# Side-chain swaps in a nanobody against a bacterial chemoreceptor zinc-binding domain

The target was a bacterial chemoreceptor zinc-binding domain-containing protein, possibly just one domain of it.

Target sequence: MWGSAMTLDFALARSKHLDWKRNLRYFLEGRLTLTEAQAISHKDCELGKWLYAEGLKKYRHLSNMSELEQTHVELHAIVRRVMQMKHAGDETGAKQEFSKLGPVSDRIIQLLKDVEQSYEQSRSPQ

Starting nanobody, numbered sequentially along the chain: QVQLQESGGGLVQPGGSLRLSCAASGRTSGIIVMSWFRQAPGKEREFVATALVSTGLTFYADSVQGRFTVSRDNAKNTVYLQMNSLKPEDTAVYYCAIDALDEDDRLVTYWGQGTQVTVSS

A model of the two together, with the target as the first chain:
């Protein structure tokens, strides 16, 4: 039914994050798939834009939204460190930092699924 | 502003253990990532361990995996590095690093002054 607009929110948020992650790898290889701000700023990537413009305002009452926000900030802190190391010519350090992104990204996807499930449960009679 | 103070370094024999501490003070509410790095004489600074504040995930350099453990005490804003089975190649100055949000929500990295660890027979 058309009452699934909120489910579309979380599906779109996951899609935006996965697109960003894909583009980040190419960006770190020197391609112009993202701006620098989109890579290093938790507020300027597409997931961040949604989160701070709409997601937190709509869904702050649901469990795991605070953890989602914090985990997303953690992700961008890692990207910032990767870029600092690449700028300094430390490719070994940059690769080591880059390897942390996978587990954190997986956690973000899981948190978006958990929040969606909490939303669906809050709508169900139980 | 975050200030960092490392402690716990010293001289130890191969196979020994040390526990490093890094106490954060100042504006600590925005701390996101707590890490350990090290720099041996004539070498570049290298990653040792990271603890993520929100997720609790930890990461280790391959050279220390299984021997070093990073942990934290949020109440004291302190990160620890337990170093077991120490080897001469672990000799370095160990630095604490904190990534935190400042008052403008910008990510900033703060570094400690370092603590010397020497592993020698």
């Amino acid at each position: 039914m058309w009452g699934s607009a909120m489910t579309l929110d979380f599906a779109l948020a996951r899609s935006k994050h996965l697109d960003w992650k894909r583009n980040l790898r190419y960006f770190l290889e020197g391609r112009l798939t993202l701006t620098e701000a989109q890579a290093i700023s938790h507020k300027d990537c597409e997931l961040g834009k949604w989160l701070y413009a709409e997601g937190l305002k709509k869904y702050r009452h649901l469990s795991n939204m605070s953890e989602l926000e914090q985990t997303h900030v953690e992700l961008h802190a890692i990207v910032r460190r990767v870029m600092q190391m690449k700028h300094a010519g430390d490719e070994t350090g940059a690769k080591q930092e880059f390897s942390k992104l996978g587990p954190v990204s997986d956690r973000i996807i899981q948190l978006l699924k958990d929040v969606e499930q909490s939303y669906e449960q809050s709508r169900s009679p139980q | 502003q975050v200030q960092l103070q490392e402690s716990g370094g010293g001289l130890v024999q191969p196979g020994g253990s040390l526990r490093l501490s890094c106490a954060a003070s100042g504006r600590t509410s925005g701390i996101i990532v707590m890490s350990w790095f090290r720099q041996a004489p004539g070498k570049e600074r290298e990653f040792v361990a990271t603890a993520l504040v929100s997720t609790g995930l930890t990461f280790y350099a391959d050279s220390v995996q299984g021997r070093f453990t990073v942990s934290r005490d949020n109440a004291k804003n302190t990160v620890y590095l337990q170093m077991n089975s120490l080897k001469p190649e672990d000799t370095a100055v160990y630095y604490c690093a904190i990534d935190a949000l400042d008052e403008d929500d910008r990510l900033v990295t703060y570094w400690g002054q370092g603590t010397q660890v020497t592993v020698s027979s």

All structures here were predicted by computer, and all outcomes were computed from their interfaces, not measured.

## CDR3 and CDR2 along the target's helices

Trial 1 made the swap L101N in the nanobody's CDR3. The complex was predicted to bind far less tightly than the starting design. L101 had rested against target V73, and with asparagine there the nanobody could not be placed reliably. A polar amide may be a poor neighbour for that hydrophobic side chain.

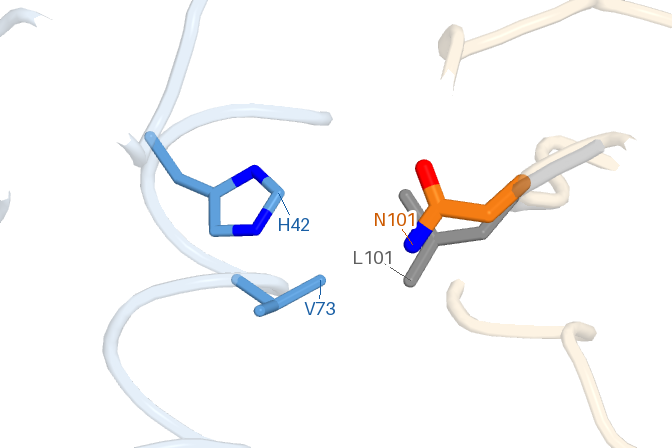
L101N near target H42 and V73, with the old side chain gray, the new one orange and target residues blue. The close-ups each come from a single predicted structure, whose polar contacts are dashed; some don't hold up in repeat predictions, and the text doesn't count them.

Trial 2 made the swap S54V in CDR2. Predicted recognition of the target improved over the starting design. S54 had touched target Q70 and E74 and made a backbone hydrogen bond to E74. Valine kept these contacts and also reached target T71, so its small, branched, nonpolar side chain probably fitted the helix surface better. S54V was carried forward in the best design so far.

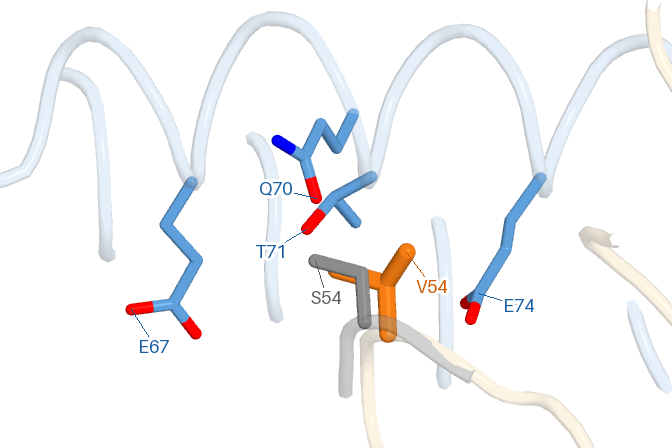
S54V with target E67, Q70, T71 and E74.

Trial 3 tested T50A, also in CDR2. Its computed interface was worse than that of the best design so far. T50 had hydrogen-bonded to target K100, which alanine, lacking a hydroxyl, only grazed. Nanobody L52 also lost contact with target I78, so both losses may have contributed.

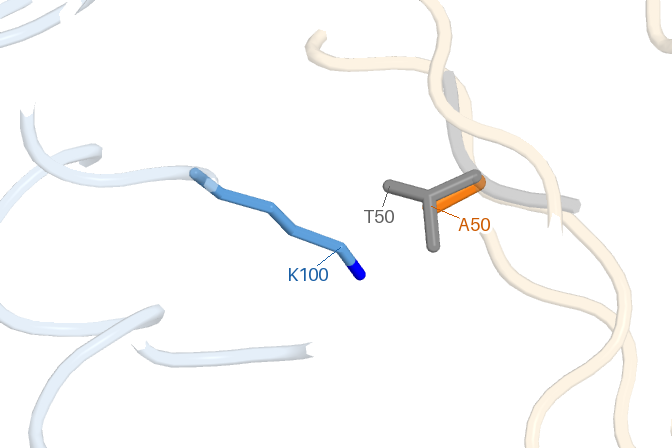
T50A with target K100.

Trial 4 tested D99L in CDR3. This variant was expected to bind far less tightly than the best design so far. D99 had formed salt bridges with both R80 and R81 of the target, and the leucine variant had no dependable binding pose. Removing the negative charge presumably left the two arginines without their shared partner.

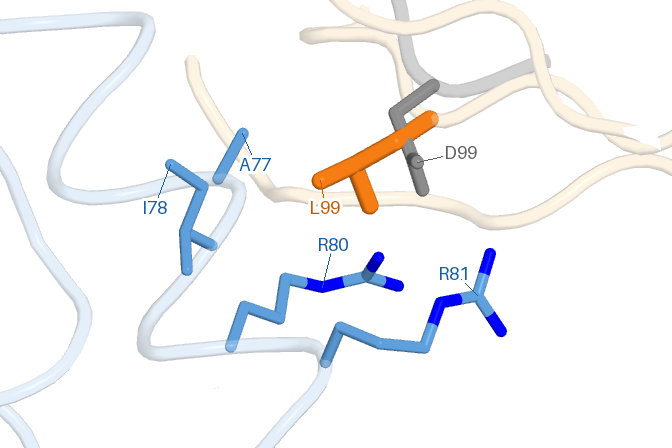
D99L laid onto the earlier design's pose, with target A77, I78, R80 and R81.

## CDR2 between target E74 and P103

Trial 5 made the swap L52V. The modelled complex bound far less tightly than the best design so far. L52 had lain against target E74 and I78, but no trustworthy pose emerged with valine. Valine is also hydrophobic, but it is shorter and branches nearer the backbone, which suggests that this site depends on leucine's reach and shape.

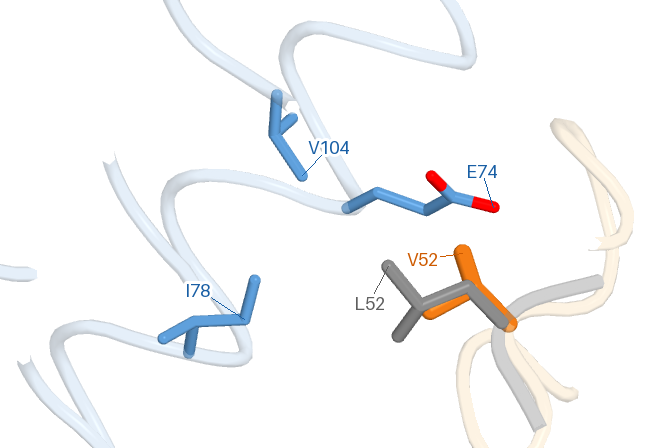
L52V laid onto the earlier design's pose, with target E74, I78 and V104.

Trial 6 tested T55Y. Predicted recognition was far poorer than in the best design so far. T55 had touched target T71 and E74, and hydrogen-bonded to E74 through both its backbone and its side chain. The tyrosine variant's position on the target was uncertain. Its hydroxyl sits at the far end of a bulky ring, and probably could not stand in for threonine's in such close quarters.

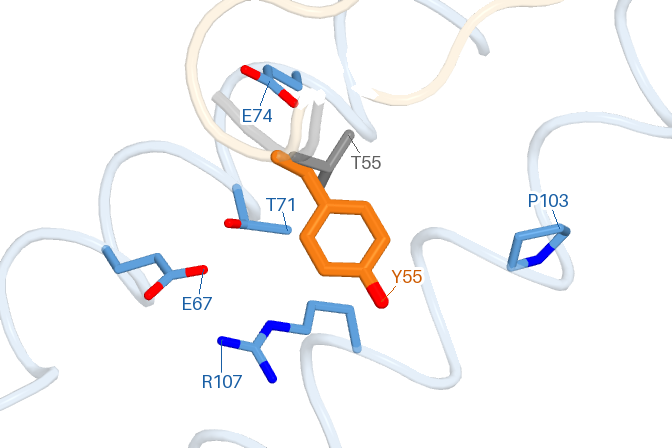
T55Y with target E67, T71, E74, P103 and R107.

Trial 7 made the swap T58K. The computed interface was better than that of the best design so far. Neither threonine nor lysine contacted the target consistently. Over in CDR3, nanobody L107 gained contact with target V73 and lost its backbone hydrogen bond to target R80. These shifts did not clearly explain the gain, which may have been indirect. T58K was carried forward alongside S54V.

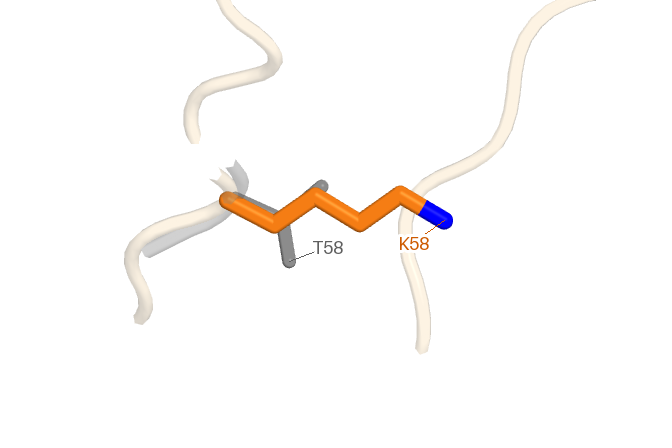
T58K, with no target residue close enough to be drawn.

Trial 8 tested the neighbouring swap L57V. This variant was expected to bind less tightly than the best design so far. L57 had leaned on target P103, whereas valine made no lasting contact with the target. The shorter side chain apparently fell short of the proline's nonpolar ring.

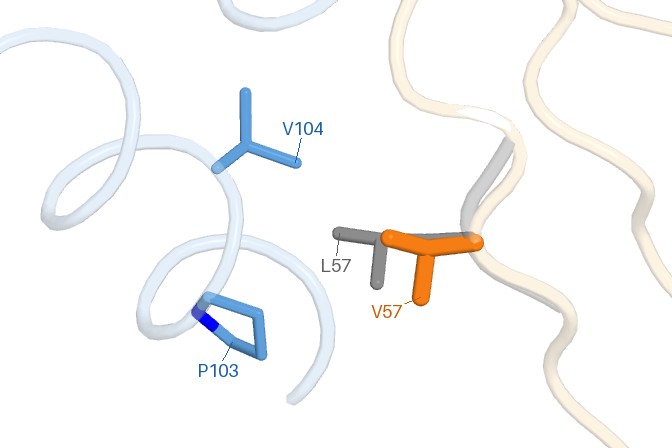
L57V with target P103 and V104.

## CDR3 beside target A77 and R80

Trial 9 made the swap L107R in the nanobody. The complex was predicted to bind far less tightly than the best design so far. L107 had covered target V73, H76 and A77, and the arginine variant could not be docked with confidence. A long, positive side chain was probably ill suited to this largely nonpolar patch, especially with target R80 and R81 close by.

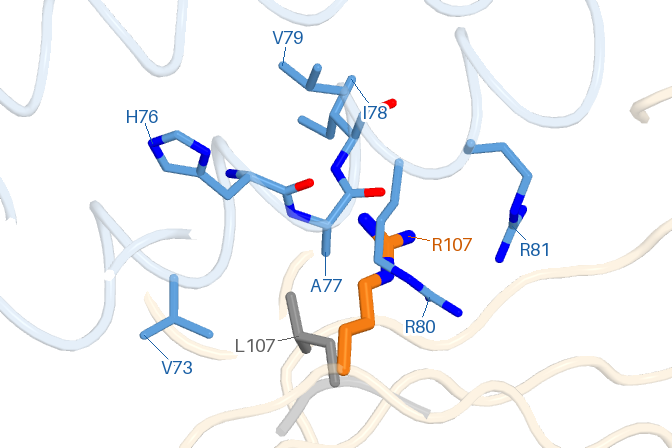
L107R laid onto the earlier design's pose, with target V73, H76, A77, I78, V79, R80 and R81.

Trial 10 tested T109F. Modelled recognition was poorer than in the best design so far. T109 had hydrogen-bonded to target R80. Phenylalanine lay against target R81 instead, and nanobody D99 picked up a contact with target A77. The added packing seemed not to make up for losing a polar partner for R80.

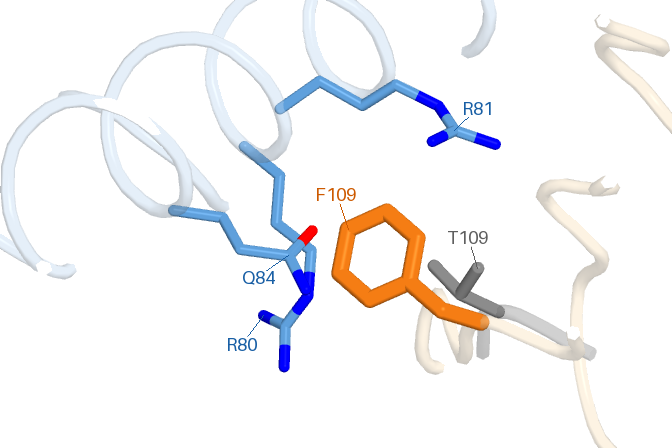
T109F with target R80, R81 and Q84.

## Around target I78 and R81

Trial 11 returned to CDR2 with L52K. The computed interface was far worse than that of the best design so far. Leucine's contacts with target E74 and I78 gave way to an unreliable pose, even though lysine could in principle pair with E74. Together with L52V, this suggested that the site needs both leucine's shape and its nonpolar character.

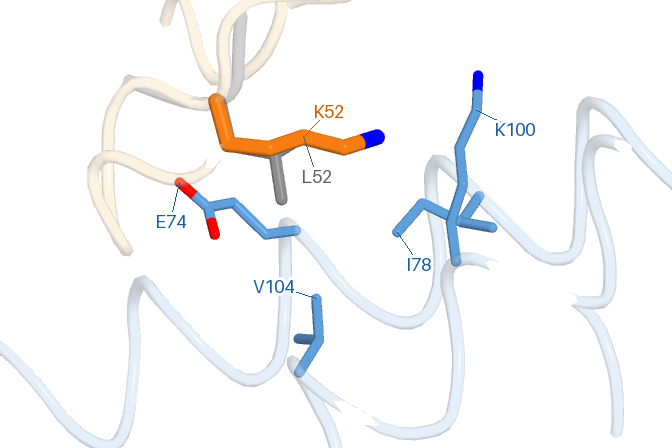
L52K laid onto the earlier design's pose, with target E74, I78, K100 and V104.

Trial 12 tested D99W in CDR3. This variant was expected to bind far less tightly than the best design so far. Tryptophan could not reproduce aspartate's salt bridges to target R80 and R81, and no convincing pose was found. Both replacements at this position were uncharged and larger, so lost charge was the likely cause, though crowding could not be excluded.

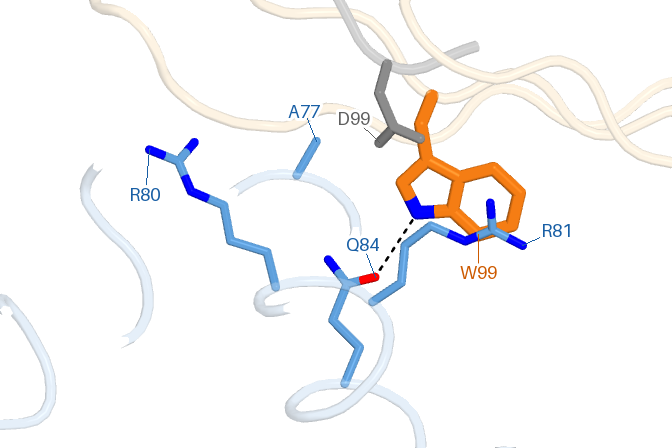
D99W with target A77, R80, R81 and Q84.

Trial 13 made the swap S35W in CDR1. The modelled complex bound far less tightly than the best design so far. S35 had made no consistent contact with the target. Tryptophan reached target R81 and E97, while the nanobody's framework residue F37 lost contact with target M85. The large ring may have wedged the surfaces apart, costing more than its new contacts offered.

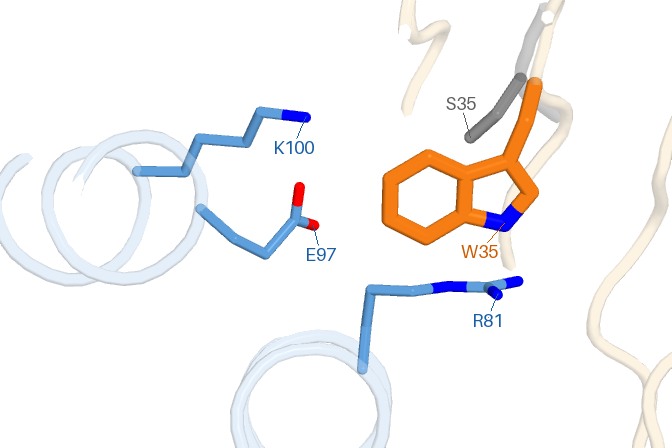
S35W with target R81, E97 and K100.

## The target helix from Q70 to Q84

Trial 14 tested L101P in CDR3. Predicted recognition was about equal to that of the best design so far, which was retained. Proline gave up leucine's contact with target V73. Elsewhere, nanobody S35 gained a hydrogen bond to target R81, V54 touched T71, and the L107 backbone bonded to R80 again. Nanobody F37 lost contact with target R81, as did L107 with V73.

These shifts may have balanced out. Since direct contact between position 101 and V73 appeared dispensable, the earlier result with L101N more likely reflected asparagine's polarity or its effect on the loop.

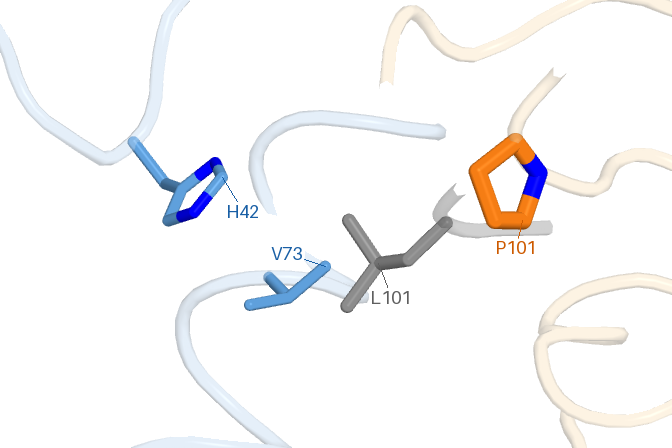
L101P with target H42 and V73.

Trial 15 made the swap V54K in CDR2. The computed interface was far worse than that of the best design so far. Lysine kept valine's contacts with target Q70 and E74, including the backbone hydrogen bond, but formed no salt bridge. Nanobody T55 no longer packed against target E74, and L107 lost contact with V73. The long, charged side chain may have unsettled its neighbours, although these modest changes hardly accounted for so large a drop.

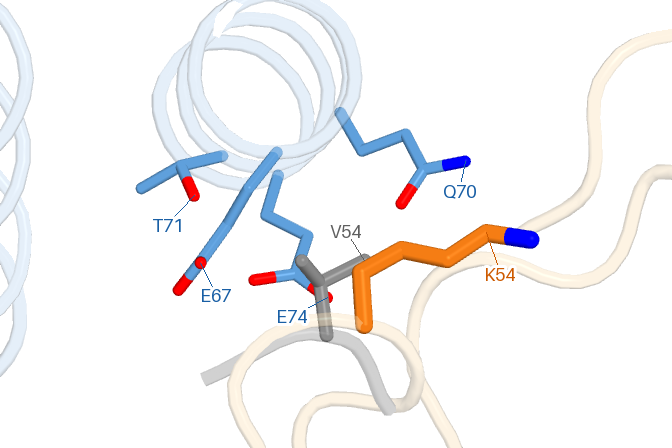
V54K with target E67, Q70, T71 and E74.

Trial 16 tested T109D in CDR3. This variant was expected to bind more tightly than the best design so far. Threonine's hydrogen bond to target R80 became a salt bridge, and aspartate also hydrogen-bonded to target Q84. Nanobody L107 regained its backbone bond to R80 but lost contact with V73, and F37 lost contact with target R81. The results with threonine, phenylalanine and aspartate together suggested that this position prefers a polar partner for R80, ideally a negative one. T109D was carried forward.

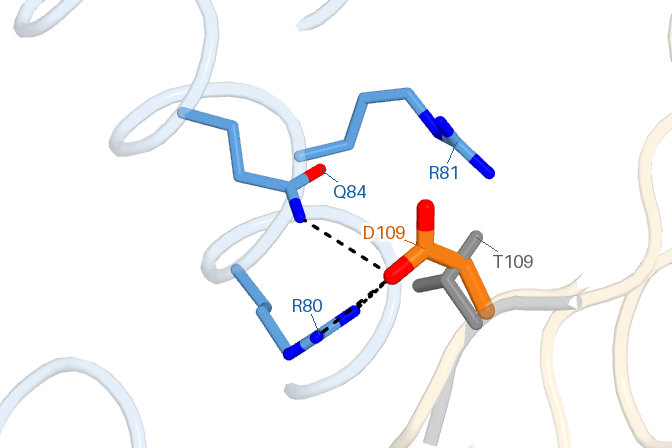
T109D with target R80, R81 and Q84.

## The complete interface

The best design overall combined S54V, T58K and T109D. Its interface was modelled with confidence and was predicted to be far better than that of the starting design.

Final nanobody: QVQLQESGGGLVQPGGSLRLSCAASGRTSGIIVMSWFRQAPGKEREFVATALVVTGLKFYADSVQGRFTVSRDNAKNTVYLQMNSLKPEDTAVYYCAIDALDEDDRLVDYWGQGTQVTVSS

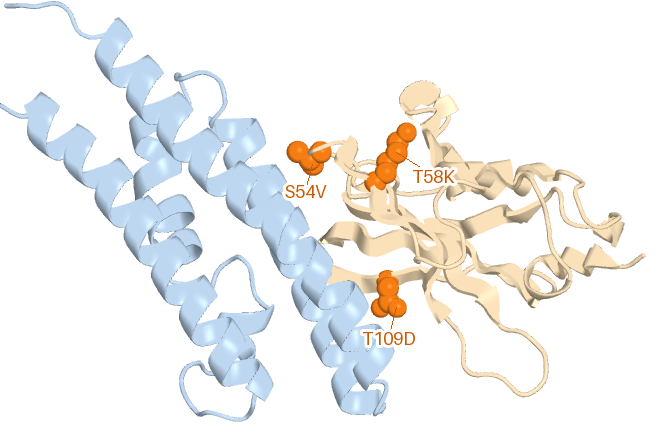
The whole final complex, with the target pale blue, the nanobody pale orange and side chains that differ from the start as orange spheres.

Against this target, the predictions favored acidic side chains facing R80 and R81. Nanobody D99 bridged both arginines, and D109 added a salt bridge to R80 and a hydrogen bond to Q84. Hydrophobic replacements fared worse at both positions.

Around target E74, they favored compact CDR2 residues: valine at 54 and threonine at 55, with the backbone of nanobody residues 53 to 55 hydrogen-bonding to the glutamate. Threonine at 50 supplied a hydroxyl for target K100. Leucine was preferred on the nonpolar patches, at nanobody position 52 against I78, at 57 against P103, and at 107 against H76 and A77. Position 101 accepted leucine or proline, and lysine at 58 helped for no clear reason.

Other contacts persisted but were never tested by a swap. Nanobody I32 lay against target V73 and E74, F37 against M85, F47 against Q96 and K100, and F59 against K100 and P103, while D105 formed a salt bridge with K43.

The predictions argued against shortening the leucines at nanobody positions 52 and 57, placing positive charges at 52, 54 or 107, putting asparagine at 101, and introducing bulky rings at 35 or 55.